Target, an ethanolamine utilization protein from Lachnospiraceae: MKINAYNDKDLIYISLGNLDCSIENTLKILEKFKSNVVVMQIGDVKKEGELFEIIKRVSRKYWLVLLEDKLLADVIFKIDRHDLEEVLREFFKIENRSFSIQIVPDQSIWKPSTLDINTRQLMKSGMITAEIVVVVDESQVDILCCKNSYDKKQLVTYIKEQLG

Starting binder, a nanobody (VHH) of 120 residues: QVQLQESGGGLVQAGGSLRLSCAASGSTFSINLMGWYRQAPGKEREQVAGILFEVRKYYADSVKGRFTISRDNDTVYLQMNSLKPEDTAVYYCAAGTRLIIRRERAYHYWGQGTQVTVSS

The predicted pose of the binder on its target:
Amino acid sequence: MKINAYNDKDLIYISLGNLDCSIENTLKILEKFKSNVVVMQIGDVKKEGELFEIIKRVSRKYWLVLLEDKLLADVIFKIDRHDLEEVLREFFKIENRSFSIQIVPDQSIWKPSTLDINTRQLMKSGMITAEIVVVVDESQVDILCCKNSYDKKQLVTYIKEQLG
Amino acid sequence: QVQLQESGGGLVQAGGSLRLSCAASGSTFSINLMGWYRQAPGKEREQVAGILFEVRKYYADSVKGRFTISRDNDTVYLQMNSLKPEDTAVYYCAAGTRLIIRRERAYHYWGQGTQVTVSS
């Protein structure tokens, strides 16, 4: 496993190379972040498809961003943490999977912008601050944290300990 | 509400170099992704390079070692060295508010394109 870590203004960005991108490793990354509200985003969801029905069933709330043909959408949805593993099992069935996981403080009011969805902006908002964001893009895993919550060295050490 | 303006395209001999630039204007504070796509006649559009924030970079295998992407605030650059005839295409600047570099649908804003022609 190769770890590249960067500071980018108020964020720490970590790129994981040669990781076995699995549900288990994803859950291990998230273990330290104890909040119960999870916000997820996944692209290219068919509006009249089985995946979207699963999302609707598990979500406390969801939002759609329709794509040009209006047959596909990016879906942002809020679930309880205990449903996370079930959702991940469905997402990892998708070969060209592309999604993000945000652990959001339990008392925060999280909602996307009505015009654009911007994870970085939401992390910096005074009302919505993700503790951690994990982005899965096929075999690539990226991690974002607010700089004020952790330093780069602490995060790299934590990731190495979890994924070992 | 974001507009992208490319520059730097043109005709160059094989082995030569070009530098493309793309400036974003408008409501640019939320732009996390910037990048370059290209489309040759009769072919599908393909990603050439992408950059998340100013740090994480992606390159297509066909251009690794020859092309370099960089970003300074709301301007993205593509330095193209050792150009080959197969690099001939219309090059499009793209920008997005999401975090997933390789997903074309993560790029919401697109420039008009600039022609790059590499002669033998």
């Amino acid at each position: 496993m190769k770890i590249n870590a960067y500071n980018d203004k108020d964020l720490i960005y970590i790129s994981l190379g040669n990781l076995d991108c699995s549900i288990e490793n994803t859950l291990k990354i998230l273990e330290k972040f104890k909040s119960n509200v999870v916000v997820m985003q996944i692209g290219d969801v068919k509006k009249e498809g089985e995946l979207f029905e699963i999302i609707k069933r598990v979500s406390r709330k969801y939002w759609l961003v329709l794509l040009e043909d209006k047959l596909l959408a990016d879906v942002i949805f809020k679930i309880d943490r205990h449903d996370l593993e079930e959702v991940l099992r469905e997402f990892f069935k998708i070969e060209n999977r592309s999604f993000s996981i945000q652990i959001v403080p339990d008392q925060s009011i999280w909602k996307p912008s009505t015009l654009d969805i911007n994870t970085r902006q939401l992390m910096k908002s005074g009302m919505i601050t993700a503790e951690i964001v994990v982005v899965v893009d096929e075999s690539q895993v990226d991690i974002l944290c607010c700089k004020n919550s952790y330093d780069k060295k602490q995060l790299v050490t934590y990731i190495k300990e979890q994924l070992g | 509400q974001v507009q992208l303006q490319e520059s730097g395209g043109g005709l160059v001999q094989a082995g030569g170099s070009l530098r493309l630039s793309c400036a974003a204007s408008g409501s640019t504070f939320s732009i996390n992704l910037m990048g370059w796509y290209r489309q040759a006649p009769g072919k599908e559009r393909e990603q050439v390079a992408g950059i998340l924030f100013e740090v994480r970079k992606y390159y297509a295998d066909s251009v690794k070692g020859r092309f370099t992407i960089s970003r300074d605030n709301d301007t993205v650059y593509l330095q193209m060295n050792s150009l080959k005839p197969e690099d001939t295409a219309v090059y499009y600047c793209a920008a997005g508010t999401r975090l997933i570099i390789r997903r074309e649908r993560a790029y919401h804003y697109w420039g008009q394109g600039t022609q790059v022609t590499v002669s033998s």

The site spanned several strands of the target and the neighboring helix and loops. Binder F53, V55 and L99 covered a largely hydrophobic surface that included target Y6, Y13, V135 and L144. Around it, binder R56 formed a salt bridge with target D142, binder R98 with target D74, and binder R103 and R105 with target D44. CDR1 lay beside target N118 and Q121.

Numbering is sequential along each chain and follows no antibody scheme. Nothing here was measured: the structures and binding outcomes are all predictions. Each candidate was made from the baseline, the best design up to that point, and compared with it.

The first candidate, S30D+Y58R+L99F, ranked higher and became the baseline. In CDR3, F99 kept the leucine's contacts with target T119 and V135 and also reached L144, suggesting that the larger ring covered this surface better. In CDR1, position 30 traded a backbone hydrogen bond to target N118 for a hydrogen bond to Q121 and a salt bridge with K124. Binder R58 only grazed target E138. The pose also shifted, bringing binder F29 against target K9 and D10, and no single change could be credited.

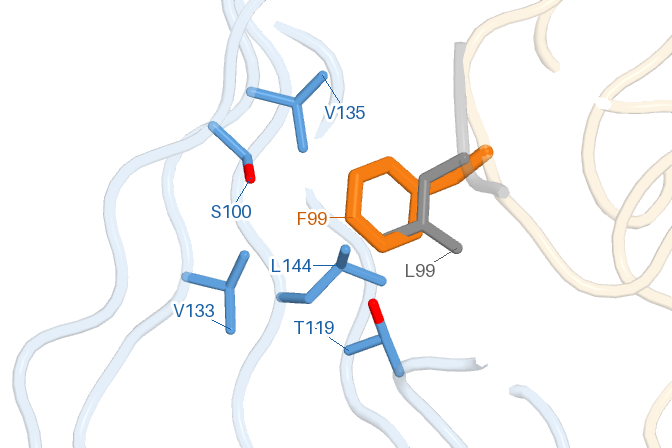
L99F near target T119, V135 and L144, with the old side chain in gray, the new one in orange and target residues in blue. Only one of the repeated predictions is pictured each time, with dashes for its possible hydrogen bonds; the text counts only contacts that most of the models share.

With F29N+F99R, computed binding went down sharply. Binder F29 had rested against target K9, D10, R120 and K124, and binder F99 against the hydrophobic surface, but the candidate could not be placed reliably. Burying a charge beside target V135 and L144 was a plausible cause, though F99R was not tested alone.

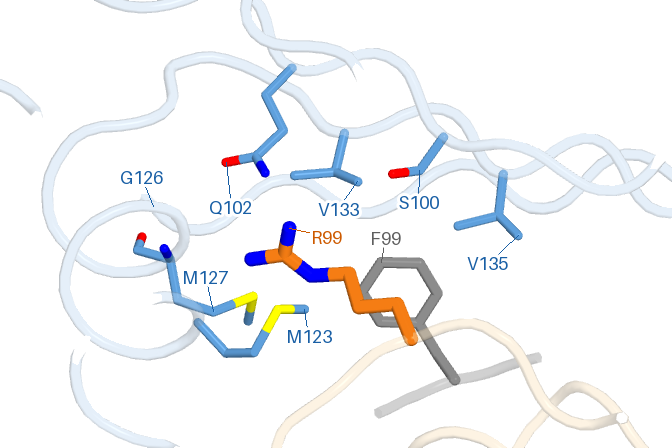
F99R with nearby target residues, including M123, V133 and V135.

T97E+R102S was superior by the score, and both changes were carried forward. Binder R102 had formed salt bridges with target D137 and E138, whereas the small serine hydrogen-bonded to D137 through both backbone and side chain. Binder R56 and R58 took up salt bridges with those respective acids, so the serine may have made room for them. Binder E97 lost the threonine's hydrogen bond to target N118 and kept only a light contact.

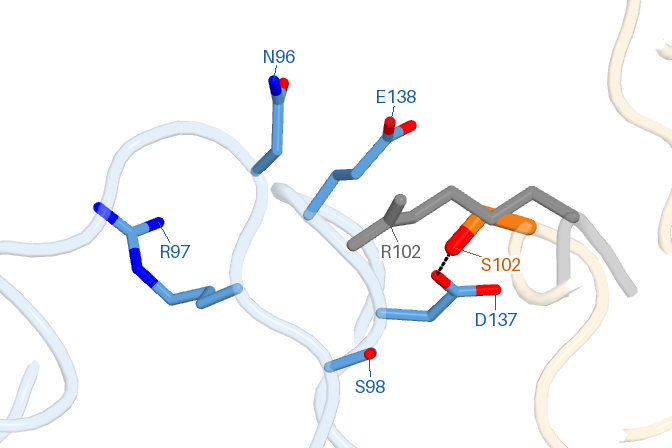
R102S beside target N96, S98, D137 and E138.

F53L+F99A ranked far lower. In the baseline, binder F53 lay against target Y6, D8, Y13 and L144, and binder F99 against target L11, N118 and L144. With both rings gone, no dependable binding geometry emerged. The smaller side chains probably left this surface poorly filled, but their separate costs were unknown.

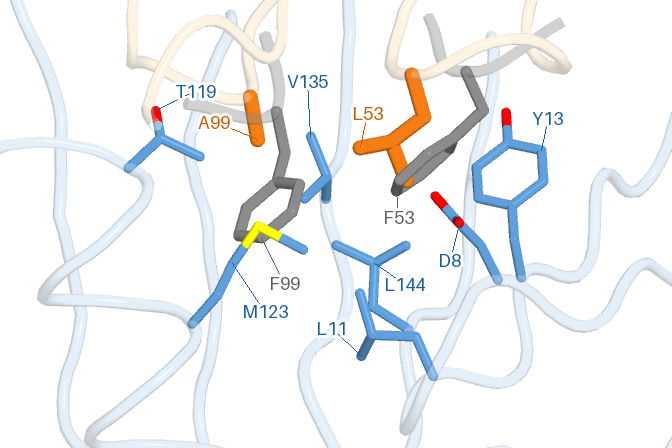
F53L+F99A among target residues including L11, Y13, V135 and L144.

F29S left computed binding about level and was not kept. Serine gave up the ring's contacts with target K9 and R120 but preserved the backbone hydrogen bond to K9, while binder D30 gained a salt bridge with target K124. The aromatic side chain at this CDR1 position appeared dispensable.

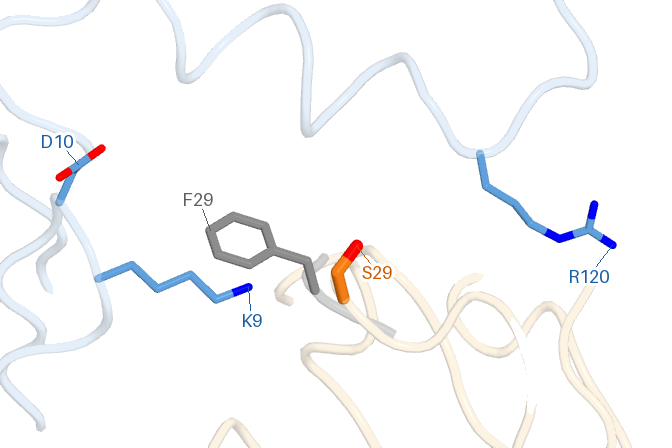
F29S beside target K9, D10 and R120.

By the model, E54M+R105V was far less likely to bind. Binder E54 had only brushed target Y6, whereas binder R105 had paired with target D44 and leaned on L67. The candidate had no trustworthy pose to inspect. Losing the arginine's salt bridge and reach seemed the likelier cause, without clearing E54M.

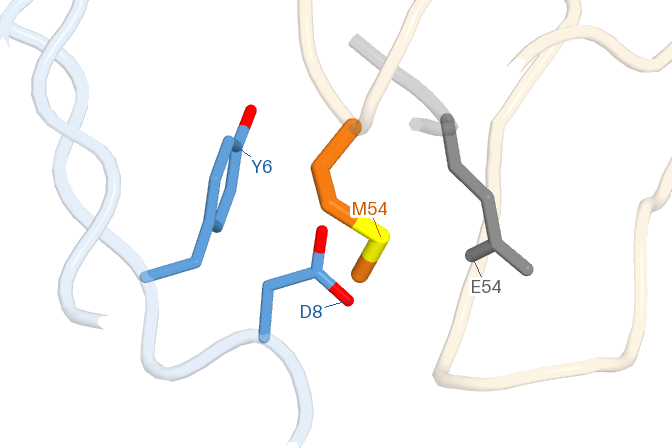
E54M near target Y6 and D8.

R56Y alone sent computed binding steeply down. This CDR2 arginine had bridged target D137 and D142 and lain along Q140, and with tyrosine the binder's placement became uncertain. A neutral ring cannot balance adjacent carboxylates, so the positive charge was probably what this spot required.

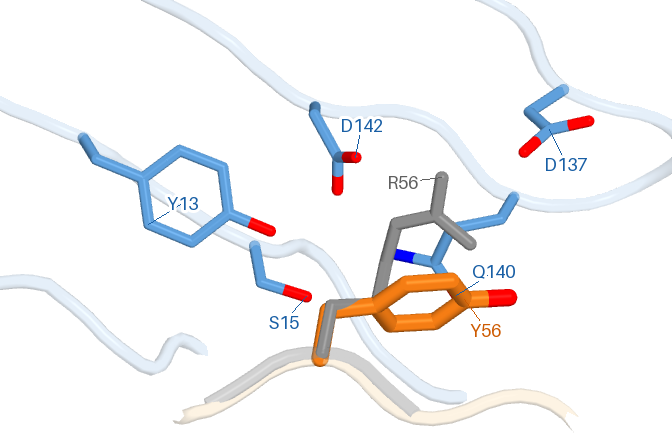
R56Y overlaid on the baseline pose, near target D137, Q140 and D142.

D30S+S102N was markedly inferior by the score. Binder D30 had been only in light contact with target R120 and Q121, while binder S102 had hydrogen-bonded to target D137. No convincing complex was predicted. Asparagine can also form hydrogen bonds, but its geometry may have fitted poorly here, and a cost from D30S could not be excluded.

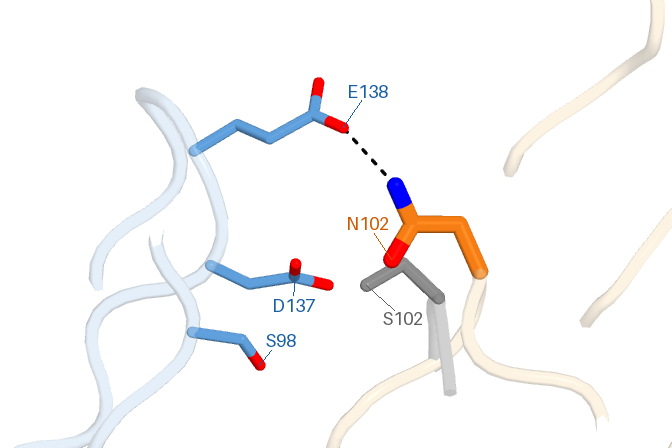
S102N beside target S98, D137 and E138.

R56Y+F99Q also ranked far below the baseline. It removed the charge facing target D137 and D142 and put a polar amide where the ring had met target L11 and L144, leaving the pose unresolved. Because R56Y had caused a large drop by itself, this said little about glutamine at 99.

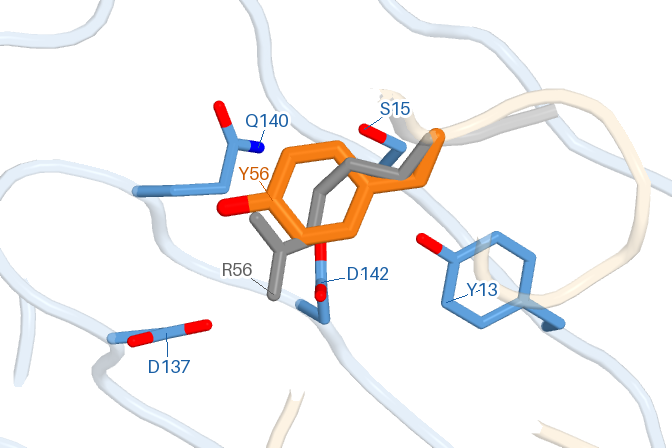
R56Y superimposed on the baseline pose, with target Y13, D137 and D142 among its neighbors.

F29I ranked about even, so the baseline stayed. Like serine, isoleucine retained the backbone hydrogen bond to target K9 without the ring's packing against K9 and R120. This again suggested that the side chain contributed little.

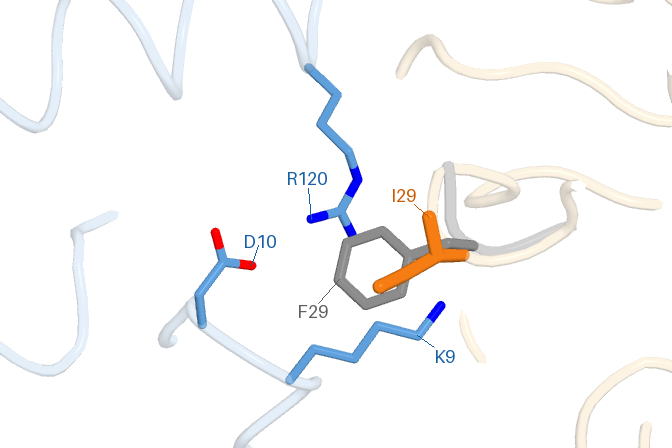
F29I next to target K9, D10 and R120.

Computed binding went down with I31L. Neither residue at this CDR1 position made a lasting contact with the target, yet binder F29 lost its packing and backbone hydrogen bond to target K9. The different branching may have reshaped the loop, an indirect cost of a conservative change.

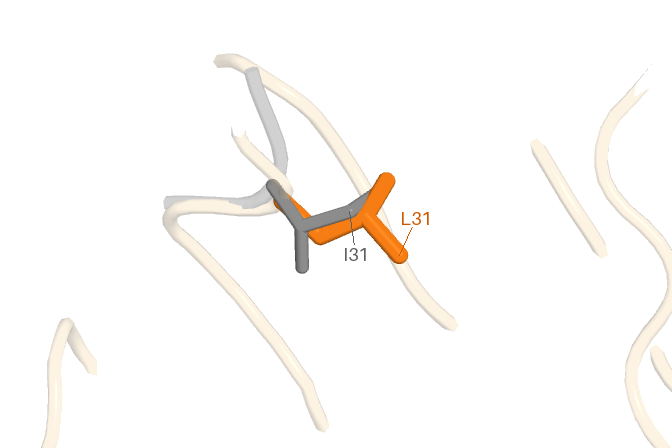
I31L, with no target residue close enough to be drawn.

F29Y+V55Y was about as likely to bind as the baseline, by the model, and was set aside. Each tyrosine kept its predecessor's partners: target K9 and R120 for position 29, and target Y6 and Y13 for position 55. Binder F99 gained contact with target M123 while binder F53 lost target Y6, so the added bulk seemed to redistribute packing without a net benefit.

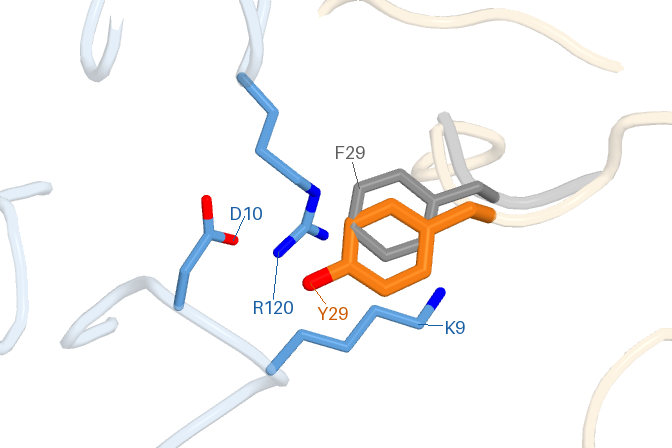
F29Y alongside target K9, D10 and R120.

E97T+S102K ranked lower. Binder T97 settled against target N118, and binder K102 gained a salt bridge with target E138 and a hydrogen bond to the backbone of N96. However, the hydrogen bonds from binder S102 and I101 to target D137 disappeared, as did the packing of binder I100 against target V135 and D137. The long lysine may have lifted CDR3 away from that strand, costing more than its charge pair returned.

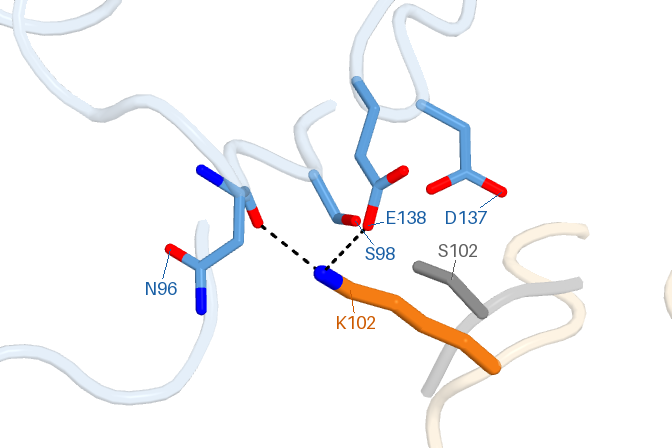
S102K near target N96, S98, D137 and E138.

With L52V+E97N, computed binding went up, making this the new baseline. In CDR2, the shorter V52 still met target Y13, and in CDR3, N97 rested against target N118 more fully than glutamate had. Binder V55 reached target N4, binder F99 reached target Y13, and binder S102 added a hydrogen bond to target S98. Some contacts were lost, including binder F29's backbone bond to target K9 and binder F53's packing against target L144. The loops may have seated better overall, but neither change was isolated.

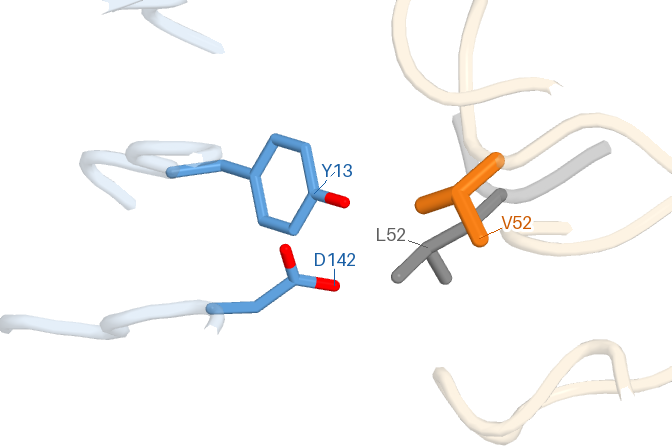
L52V beside target Y13 and D142.

L33I proved superior by the score and was kept. This CDR1 position had no persistent target contact before or after. Elsewhere, binder F99 gained contact with target T119, and binder S102 lost its backbone hydrogen bond to target D137. These contacts did not clearly explain the gain, which may have come from packing within the nanobody.

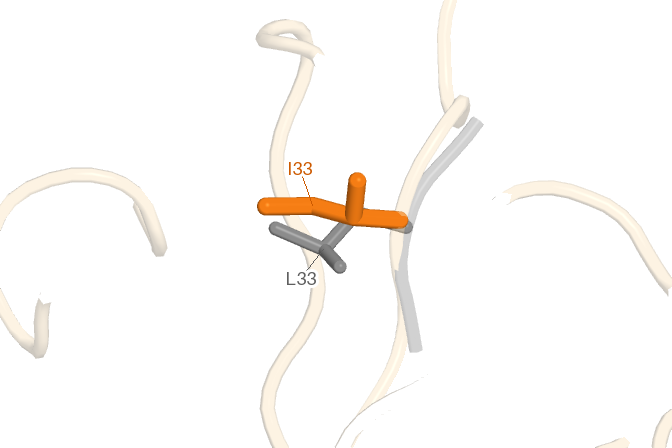
L33I, with no target residue near enough to appear.

K57T made no appreciable difference to the ranking and was not adopted. Although it sat between binder R56 and R58, position 57 did not steadily engage the target as either lysine or threonine. A new contact between binder R98 and target N118 brought no evident advantage.

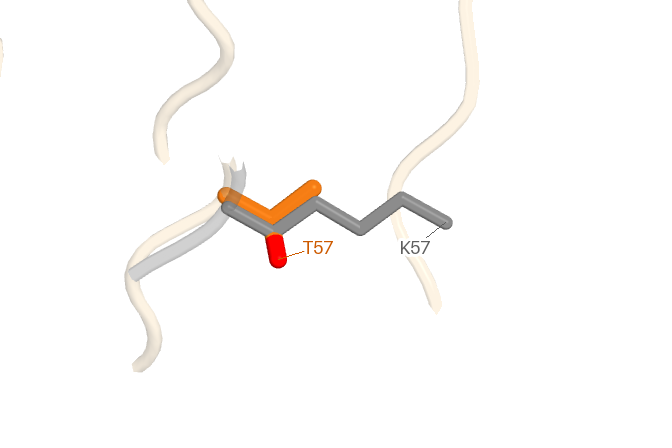
K57T, with no target residue within drawing distance.

R56G+S102V was much less likely to bind, by the model. Glycine removed the side chain that paired with target D137 and D142, and valine removed the hydroxyl that bonded to target S98 and D137. No reliable arrangement of the complex was found. This agreed with R56Y, although the valine's share remained unknown.

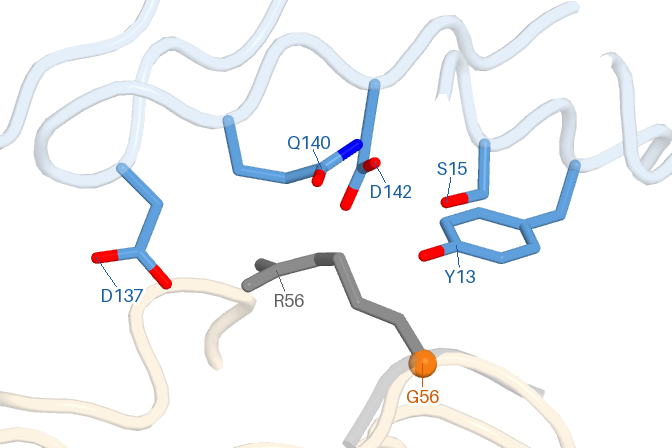
R56G laid onto the baseline pose, near target D137, Q140 and D142.

The best design was the L33I candidate, which carried S30D+L33I+L52V+Y58R+T97N+L99F+R102S relative to the start. It ranked far higher than the starting nanobody, and its interface was predicted with confidence.

Final sequence: QVQLQESGGGLVQAGGSLRLSCAASGSTFDINIMGWYRQAPGKEREQVAGIVFEVRKRYADSVKGRFTISRDNDTVYLQMNSLKPEDTAVYYCAAGNRFIISRERAYHYWGQGTQVTVSS

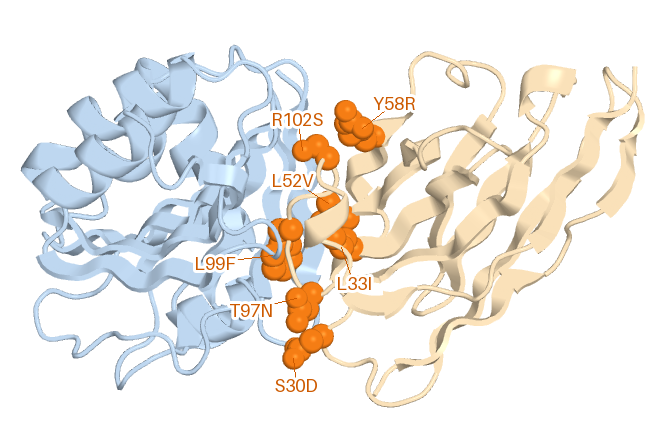
The whole final complex, with the target in pale blue, the binder in pale orange and side chains that differ from the start as orange spheres.

Against this target, the predictions favored an aromatic center bordered by arginines. Binder F53 and F99, supported by V52, V55 and I100, covered target Y6, Y13, T119, V135 and L144. Binder R56, facing target D137 and D142, had the clearest individual support. Binder R58, R98, R103 and R105 paired with the other acids, target E138, D74, D116 and D44. The preferred design also had a small hydrogen-bonding serine at 102 beside target D137, a neutral amide at 97 against target N118, and an aspartate at 30 opposite target R120, though each arrived with other changes. Away from direct contact, isoleucine was favored over leucine at binder 31 and 33.

Binder positions 29, 55 and 57 tolerated some variation without predicted gain. The predictions argued against removing the charge at binder 56 and, on the evidence of paired changes, against giving up the rings at 53 and 99, losing the arginine at 105, or placing a bulkier side chain at 102.